# Fitting a helical minibinder to a MarR family regulator

The surface this binder covered ran along the target's first helix, across a loop and the start of the next helix, and onto a further loop and helix beyond. It mixed small hydrophobic patches with serines, glutamines and exposed arginines. The target was a MarR family winged helix-turn-helix transcriptional regulator from Demequina, and the binder was a 73-residue miniprotein.

Target sequence: MEKRRQLIVDLVAQTQRLTRLAAQATGNSTPASAWRLLAILETEGPQRVGTLASAVRVSQPALTQLASHLCEQGLVTKGPDPTDARAAILTLTGEGATAIADWRAEIGGALSPYFASLNDEDWSHLAATVSLLSSLDREPS

Starting binder: QDDFFLELRREEFIALVSELAGGHPDGEELVRRFEREWDRLMRETRGMSARERARAFDAAEDRYLELFARLAQ

The predicted pose of the binder on its target:
């Protein structure tokens, strides 16, 4: 139990280091939650700001500011919810979809050299780990 | 804007470490300490290069991740 908790902490630390390395190597300091927001819109379509704030785990004021920032960059559009004038709906633009694709290509290219010494077995372990993380319940039991 | 992105990083980090603390009673105090440190860094690093500034915030996150990990034990 204690060793498993330490492994989880180490995993968190290493993923943060990879994220920082990717930002440094690409020159792009856009936070991870911004890319998660865009990816959710790509996969699930238009979403309410409140739903997105919950999904990316930031406050609603922070998400509102992020949405405005992304609108200024042309990556999303913000419109009223026709069923609730107090709510805003974010929709991914074509430029936003291109930005996600470009970002994925950039981090893959920038980080690949750091993985160059890994053998096929190491890659199998990474693939299994990514699969496990992808299958985790979004809410704890 | 740099300050907005740093505020977003703060919220992302707090959400993460609160999960690691698992409701430990000292977790809220560590969050308050981290927030004070973050605010101090935002003021003190404002004249630094973007790279130097990022390193200061990275170091603070690394230190507090370790502190929260001790609570999880």
């Amino acid at each position: 139990m204690e060793k498993r908790r330490q492994l989880i902490v180490d995993l968190v630390a290493q993923t943060q280091r990879l994220t920082r390395l990717a930002a440094q190597a690409t020159g792009n300091s856009t936070p991870a939650s911004a890319w998660r927001l865009l990816a959710i819109l790509e996969t699930e379509g238009p979403q309410r700001v409140g739903t997105l704030a919950s999904a990316v785990r930031v406050s609603q004021p922070a998400l509102t500011q992020l949405a405005s920032h992304l609108c200024e960059q042309g990556l999303v559009t913000k419109g009223p919810d026709p069923t609730d004038a107090r709510a805003a709906i974010l929709t991914l633009t074509g430029e936003g979809a291109t930005a996600i694709a470009d970002w994925r290509a950039e981090i893959g290219g920038a980080l690949s050299p750091y993985f160059a010494s890994l053998n096929d077995e190491d890659w199998s372990h990474l693939a299994a780990t990514v699969s496990l993380l992808s299958s985790l319940d979004r809410e704890p039991s | 804007q740099d300050d907005f992105f740093l505020e977003l990083r703060r919220e992302e980090f707090i959400a993460l470490v609160s999960e690691l603390a698992g409701g430990h009673p000292d977790g809220e105090e560590l969050v308050r300490r981290f927030e004070r440190e973050w605010d101090r860094l935002m003021r003190e690093t404002r004249g630094m290069s973007a790279r130097e500034r990022a390193r200061a915030f990275d170091a603070a996150e690394d230190r507090y991740l370790e502190l929260f990990a001790r609570l999880a034990q």

All structures and binding effects here are predictions, and none was measured in an experiment. A script chose the substitutions, making each variant from the best design so far, which was also its point of comparison. Substitutions always refer to the binder.

## Helix 1 across the target's loops

Glu12→Phe was predicted to bind worse than the starting design. The binder's Glu12, in helix 1, had lain against the target's Ser33, hydrogen bonding to both its side chain and its backbone. With phenylalanine, the complex could not be modelled reliably. An aromatic ring cannot replace those bonds, which probably left the serine without a polar partner.

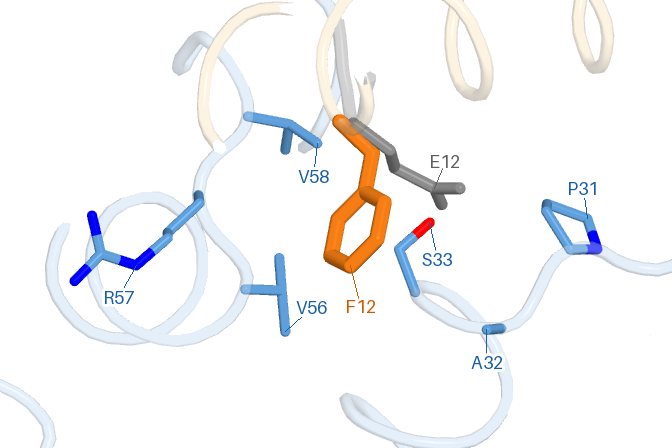
Glu12→Phe near the target's Ala32, Ser33 and Val58, with the old side chain in gray, the new one in orange and target residues in blue. These views use one predicted model apiece and draw its polar contacts as dashes; some don't hold up in repeat predictions, and the text doesn't count them.

Phe4→Ala also weakened predicted binding. Near the start of helix 1, Phe4 had rested on the target's Gln65 and Leu66, and without it the binder's placement became uncertain. Alanine's methyl group was presumably too short to cover that surface.

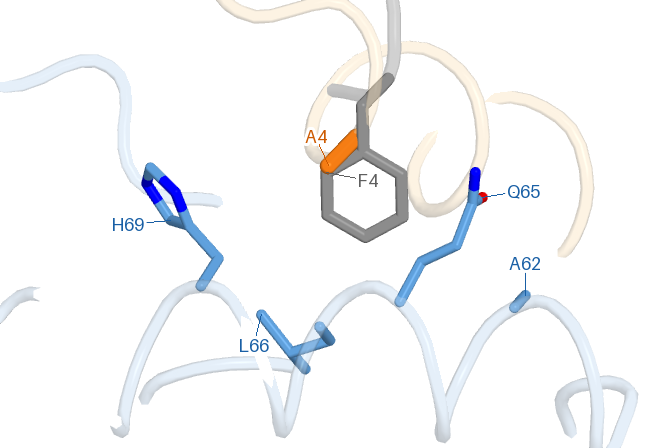
Phe4→Ala beside the target's Gln65, Leu66 and His69.

For Leu8→Ile + Glu11→Arg, the prediction was again worse binding. Leu8 had nestled among the target's Pro31, Val58 and Leu66, while Glu11 touched Val58 and hydrogen bonded to the side chain and backbone of Ser59. No dependable arrangement emerged for the variant. Isoleucine branches closer to the backbone than leucine, and arginine cannot accept hydrogen bonds as glutamate does, so either could have been responsible.

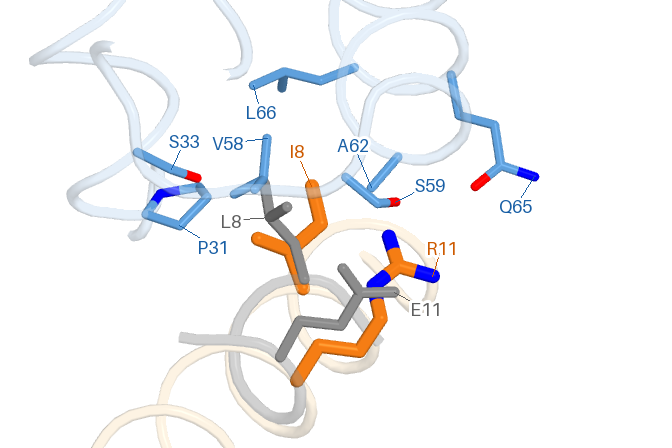
Leu8→Ile + Glu11→Arg with the target's Pro31, Val58, Ser59 and Leu66.

Phe4→Leu was predicted to bind better and became the best design so far. Leucine kept the contact with the target's Gln65 and met His69 in place of Leu66. Taken with the alanine result, this suggested that position 4 needed a fairly large hydrophobic side chain, and that a flexible, branched one fitted better than a flat ring.

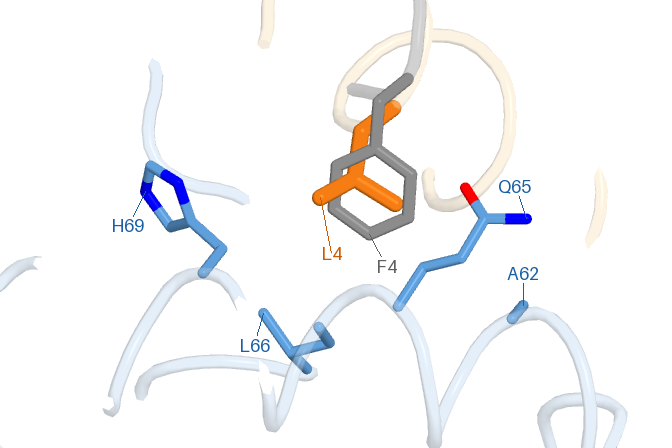
Phe4→Leu next to the target's Gln65, Leu66 and His69.

## The edges of the interface

Gln1→His left predicted binding about the same, so it was not kept. At the binder's N-terminal tip, Gln1 had leaned on the target's His69, which the new histidine only grazed. Elsewhere, a backbone hydrogen bond between the binder's Asp58 and the target's Arg20 disappeared. Neither loss seemed to matter much.

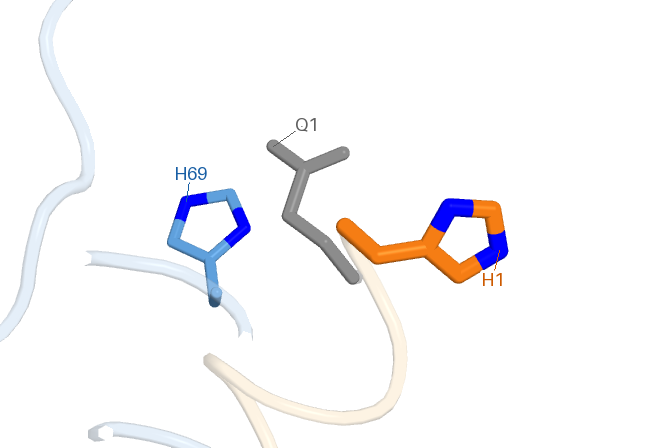
Gln1→His near the target's His69.

With Ala69→Ser, predicted binding was likewise little changed, and alanine stayed. Both small side chains sat against the target's Val9 from late in helix 3, although the binder's Leu65 lost touch with the target's Val12 in the variant. The added hydroxyl found no hydrogen bond partner on the target, unsurprisingly beside a valine.

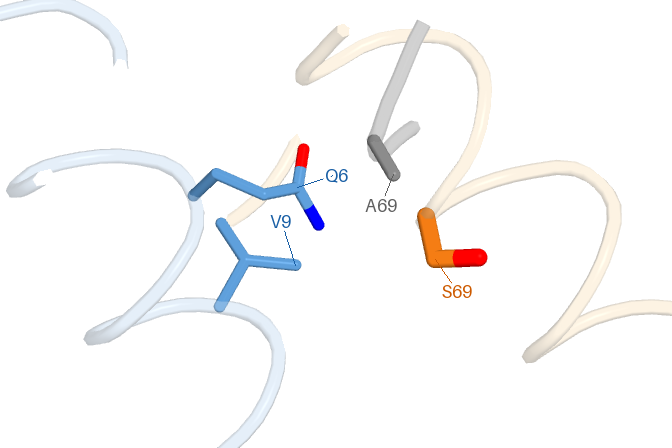
Ala69→Ser beside the target's Gln6 and Val9.

Gln1→Asn made no real difference to predicted binding and was set aside. The shorter amide kept the contact with the target's His69 and added a hydrogen bond to it. A bond at an exposed chain end may be worth little, because water competes for the same groups.

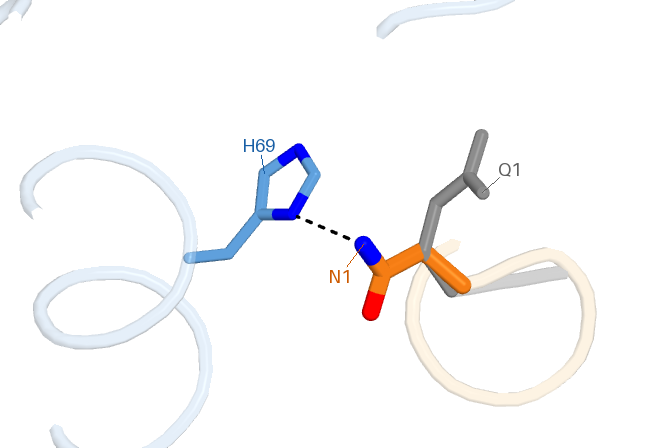
Gln1→Asn near the target's His69.

## Polar contacts at the target's serines and arginines

Glu12→Arg + Phe13→Leu was predicted to bind far worse. Glu12 had supplied the hydrogen bonds to the target's Ser33, whereas Phe13 had only brushed the target's Gln16. The variant could not be positioned with any certainty. Replacing a hydrogen bond acceptor with a long, positive donor was the likelier cause, though the change at position 13 was never tested alone.

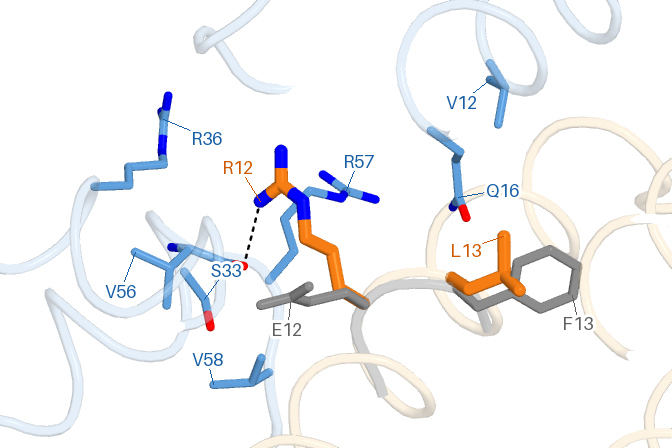
Glu12→Arg + Phe13→Leu with the target's Gln16, Ser33 and Arg36.

Predicted binding was also worse with Glu12→Gly + Asp58→Glu. Glycine made no lasting contact with the target, giving up the bonds to Ser33, and it tends to destabilize helices too. In helix 3, Glu58 kept the packing and backbone hydrogen bond that Asp58 had made with the target's Arg20, but lost the salt bridge. New packing of the binder's Ala15 and Glu19 against the target's Arg57 evidently did not compensate.

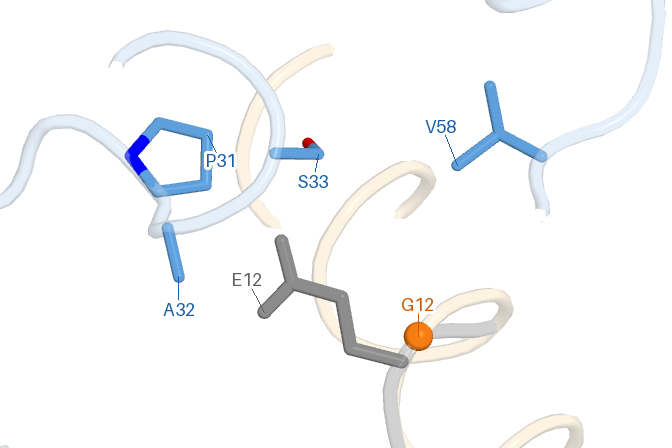
Glu12→Gly near the target's Pro31, Ala32 and Ser33.

Glu11→Gln + Glu19→Asp improved predicted binding, and both substitutions joined Leu4 in the best design so far. Gln11 still touched the target's Val58 and hydrogen bonded to the side chain and backbone of Ser59, so those bonds did not require a charge. Asp19 preserved the salt bridge to the target's Arg57, and the binder's Ala15 gained packing against that arginine. The shorter acid may have let the helix settle closer, but these similar contacts did not reveal which substitution helped.

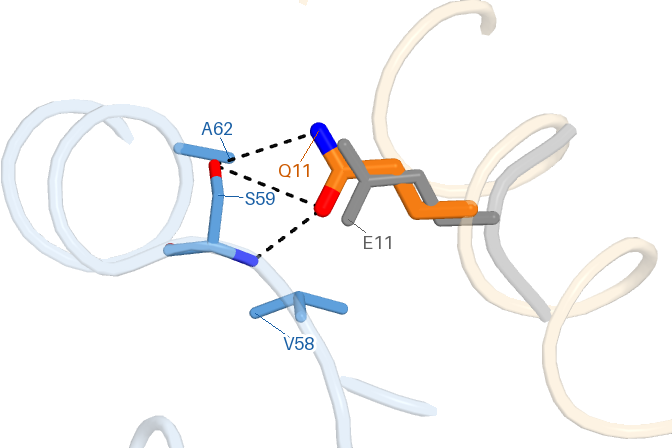
Glu11→Gln beside the target's Val58, Ser59 and Ala62.

## Along the length of helix 1

Phe5→Tyr + Asp19→Glu was predicted to bind worse. Like Phe5, tyrosine lay across the target's Ser29, Thr30, Pro31 and His69, and it added a hydrogen bond to His69. Glu19 retained the salt bridge to the target's Arg57. The contacts therefore did not explain the decline. Partly burying a hydroxyl may have carried a cost, or the longer acid may have fitted less well.

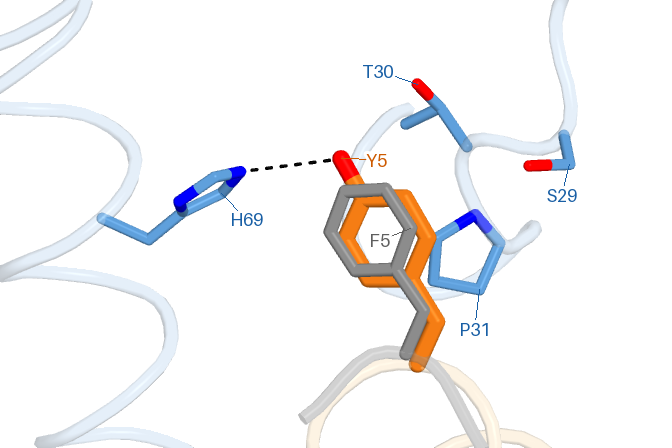
Phe5→Tyr against the target's Ser29, Thr30, Pro31 and His69.

Gln11→Tyr + Leu16→Tyr brought a large drop in predicted binding. Gln11 had bonded to the target's Ser59 and Leu16 had rested on its Val12, but the variant had no trustworthy modelled position. The bulky rings may have crowded the helix away from the surface, and tyrosine would struggle to reproduce glutamine's hydrogen bond geometry.

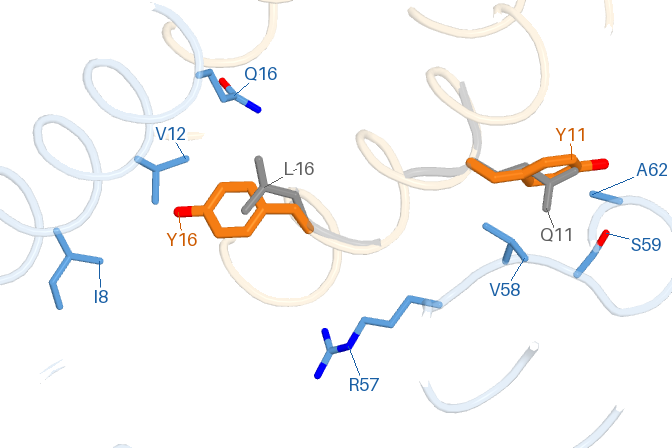
Gln11→Tyr + Leu16→Tyr with the target's Val12, Gln16, Val58 and Ser59.

The Gln11→Glu + Leu65→Phe variant was predicted to bind about as well as the best design so far, which stayed in place. Glutamate made the same hydrogen bonds to the target's Ser59. In helix 3, Phe65 covered the target's Val12 and Ala13, as leucine had, and also reached Val9. However, the binder's Ala69 lost its contact with Val9, and its Asp58 lost the backbone bond to the target's Arg20. The larger ring may simply have redistributed the packing.

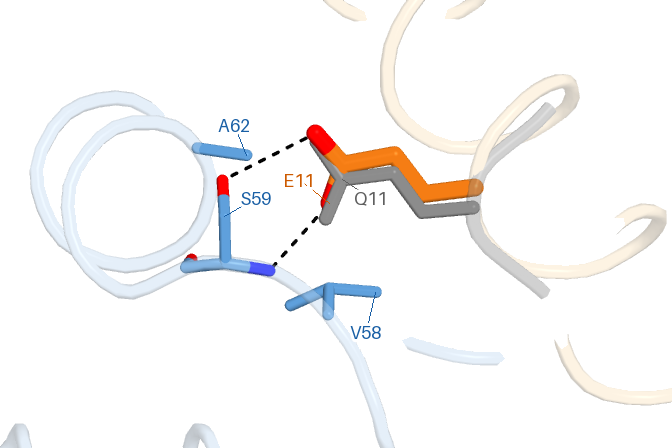
Gln11→Glu beside the target's Val58, Ser59 and Ala62.

Phe5→Gln + Gln11→Ile was predicted to bind much worse, and its placement was unreliable. It removed both the ring that had covered the target's Ser29 to Pro31 loop and the amide that had bonded to Ser59. Putting a polar group at a packing site and a hydrophobic one at a hydrogen bonding site plausibly mismatched both, though their separate effects were unknown.

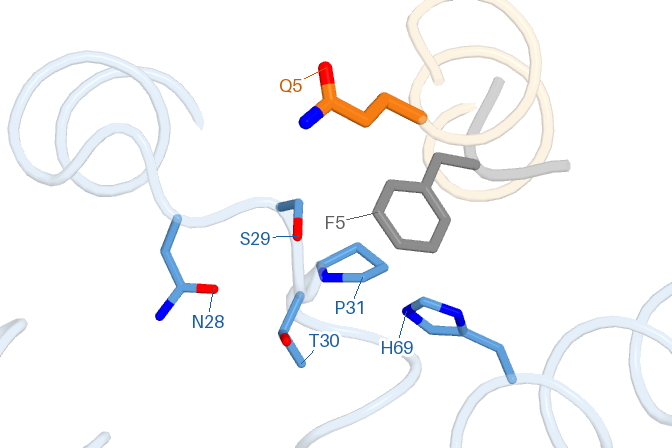
Phe5→Gln near the target's Ser29, Thr30, Pro31 and His69.

Predicted binding fell steeply with Leu8→Glu + Glu12→Met. Leu8 had filled a hydrophobic patch formed by the target's Pro31, Val58, Ala62 and Leu66, while Glu12 had hydrogen bonded to the backbone of the target's Ala32 and Ser33 and to the serine hydroxyl. The variant yielded no convincing complex. Burying a carboxylate in that patch would be costly, and methionine is a poor stand-in for glutamate's oxygens.

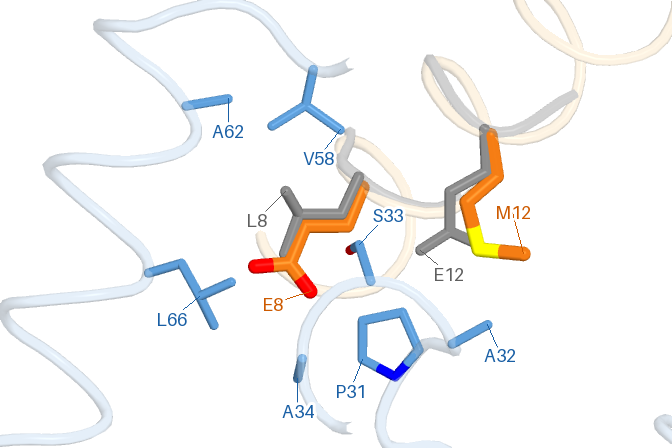
Leu8→Glu + Glu12→Met, laid onto the earlier design's pose, with the target's Pro31, Ala32, Ser33, Val58 and Leu66.

## Helix 3 against the target's first helix

Ala54→His + Ala69→Val was predicted to bind better, and both substitutions were kept. Ala54 had made no consistent contact, whereas histidine reached the target's Ser29. Val69 remained on the target's Val9, offering it more hydrophobic surface than alanine had.

Other contacts shifted as well. The binder's Leu20 gained packing on the target's Val9, and its Arg9 came against the target's Arg20 despite their like charges. The binder's Asp58 gained a hydrogen bond to the target's Gln24 but lost its packing and backbone bond with Arg20, and the binder's Asp62 lost its salt bridge to that arginine. The gain may have reflected a small resettling of the binder, and neither substitution could be credited alone.

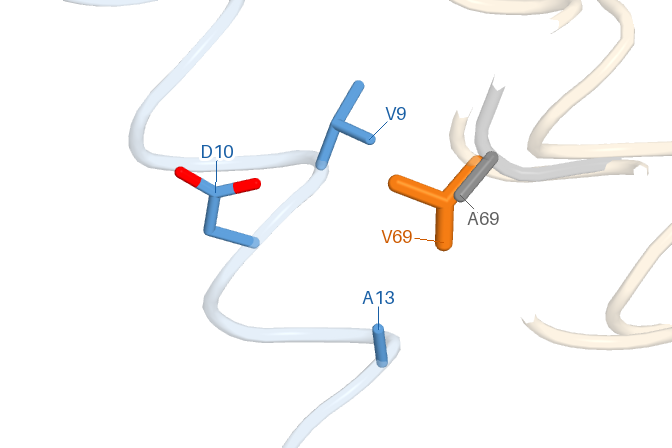
Ala69→Val near the target's Val9, Asp10 and Ala13, with the old binder laid onto the new pose.

## The interface as a whole

That variant was the best overall, carrying Phe4→Leu + Glu11→Gln + Glu19→Asp + Ala54→His + Ala69→Val. It was predicted to bind far better than the starting design, and its interface was modelled with confidence.

Final binder: QDDLFLELRRQEFIALVSDLAGGHPDGEELVRRFEREWDRLMRETRGMSARERHRAFDAAEDRYLELFVRLAQ

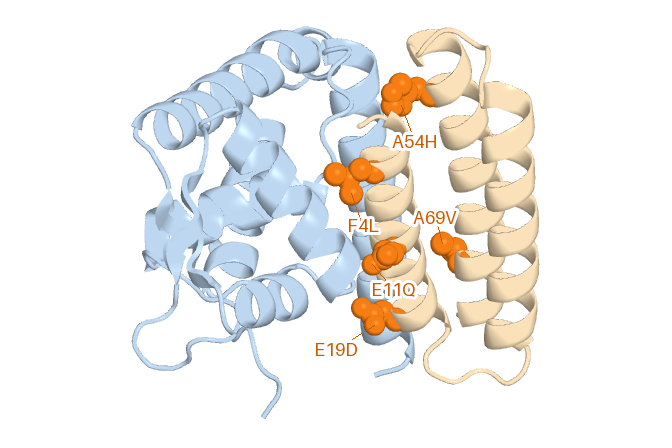
The whole final complex, with the target in pale blue, the binder in pale orange and side chains that differ from the start as orange spheres.

The predictions favored a binder anchored by hydrophobic side chains early in helix 1: leucine at position 4 against the target's Gln65, phenylalanine at 5 over its Ser29 to Pro31 loop, and leucine at 8 between its Pro31, Val58 and Leu66. Beside these, they favored glutamate at 12 for the target's Ala32 and Ser33, glutamine or glutamate at 11 for its Ser59, and an acid at 19 for its Arg57, with aspartate in the best design.

Along the target's first helix, the favored design covered Val9, Val12 and Ala13 with the binder's Leu16, Leu20, Leu65 and Val69, while its His54 reached the target's Ser29. The binder's Asp58 and Glu61 paired with the target's Arg20, and its Asp62 with the target's Arg17, although these salt bridges were never tested in isolation.

The predictions argued against shrinking position 4 to alanine or replacing Glu12, since every variant that did so fared worse. With the caveat that they came from paired substitutions, they also discouraged polar side chains at 5 and 8, arginine, tyrosine or isoleucine at 11, and tyrosine at 16. Extra hydrogen bonds to the target's His69 brought no predicted gain, so the better course appeared to be keeping the hydrophobic patches covered and the serines paired.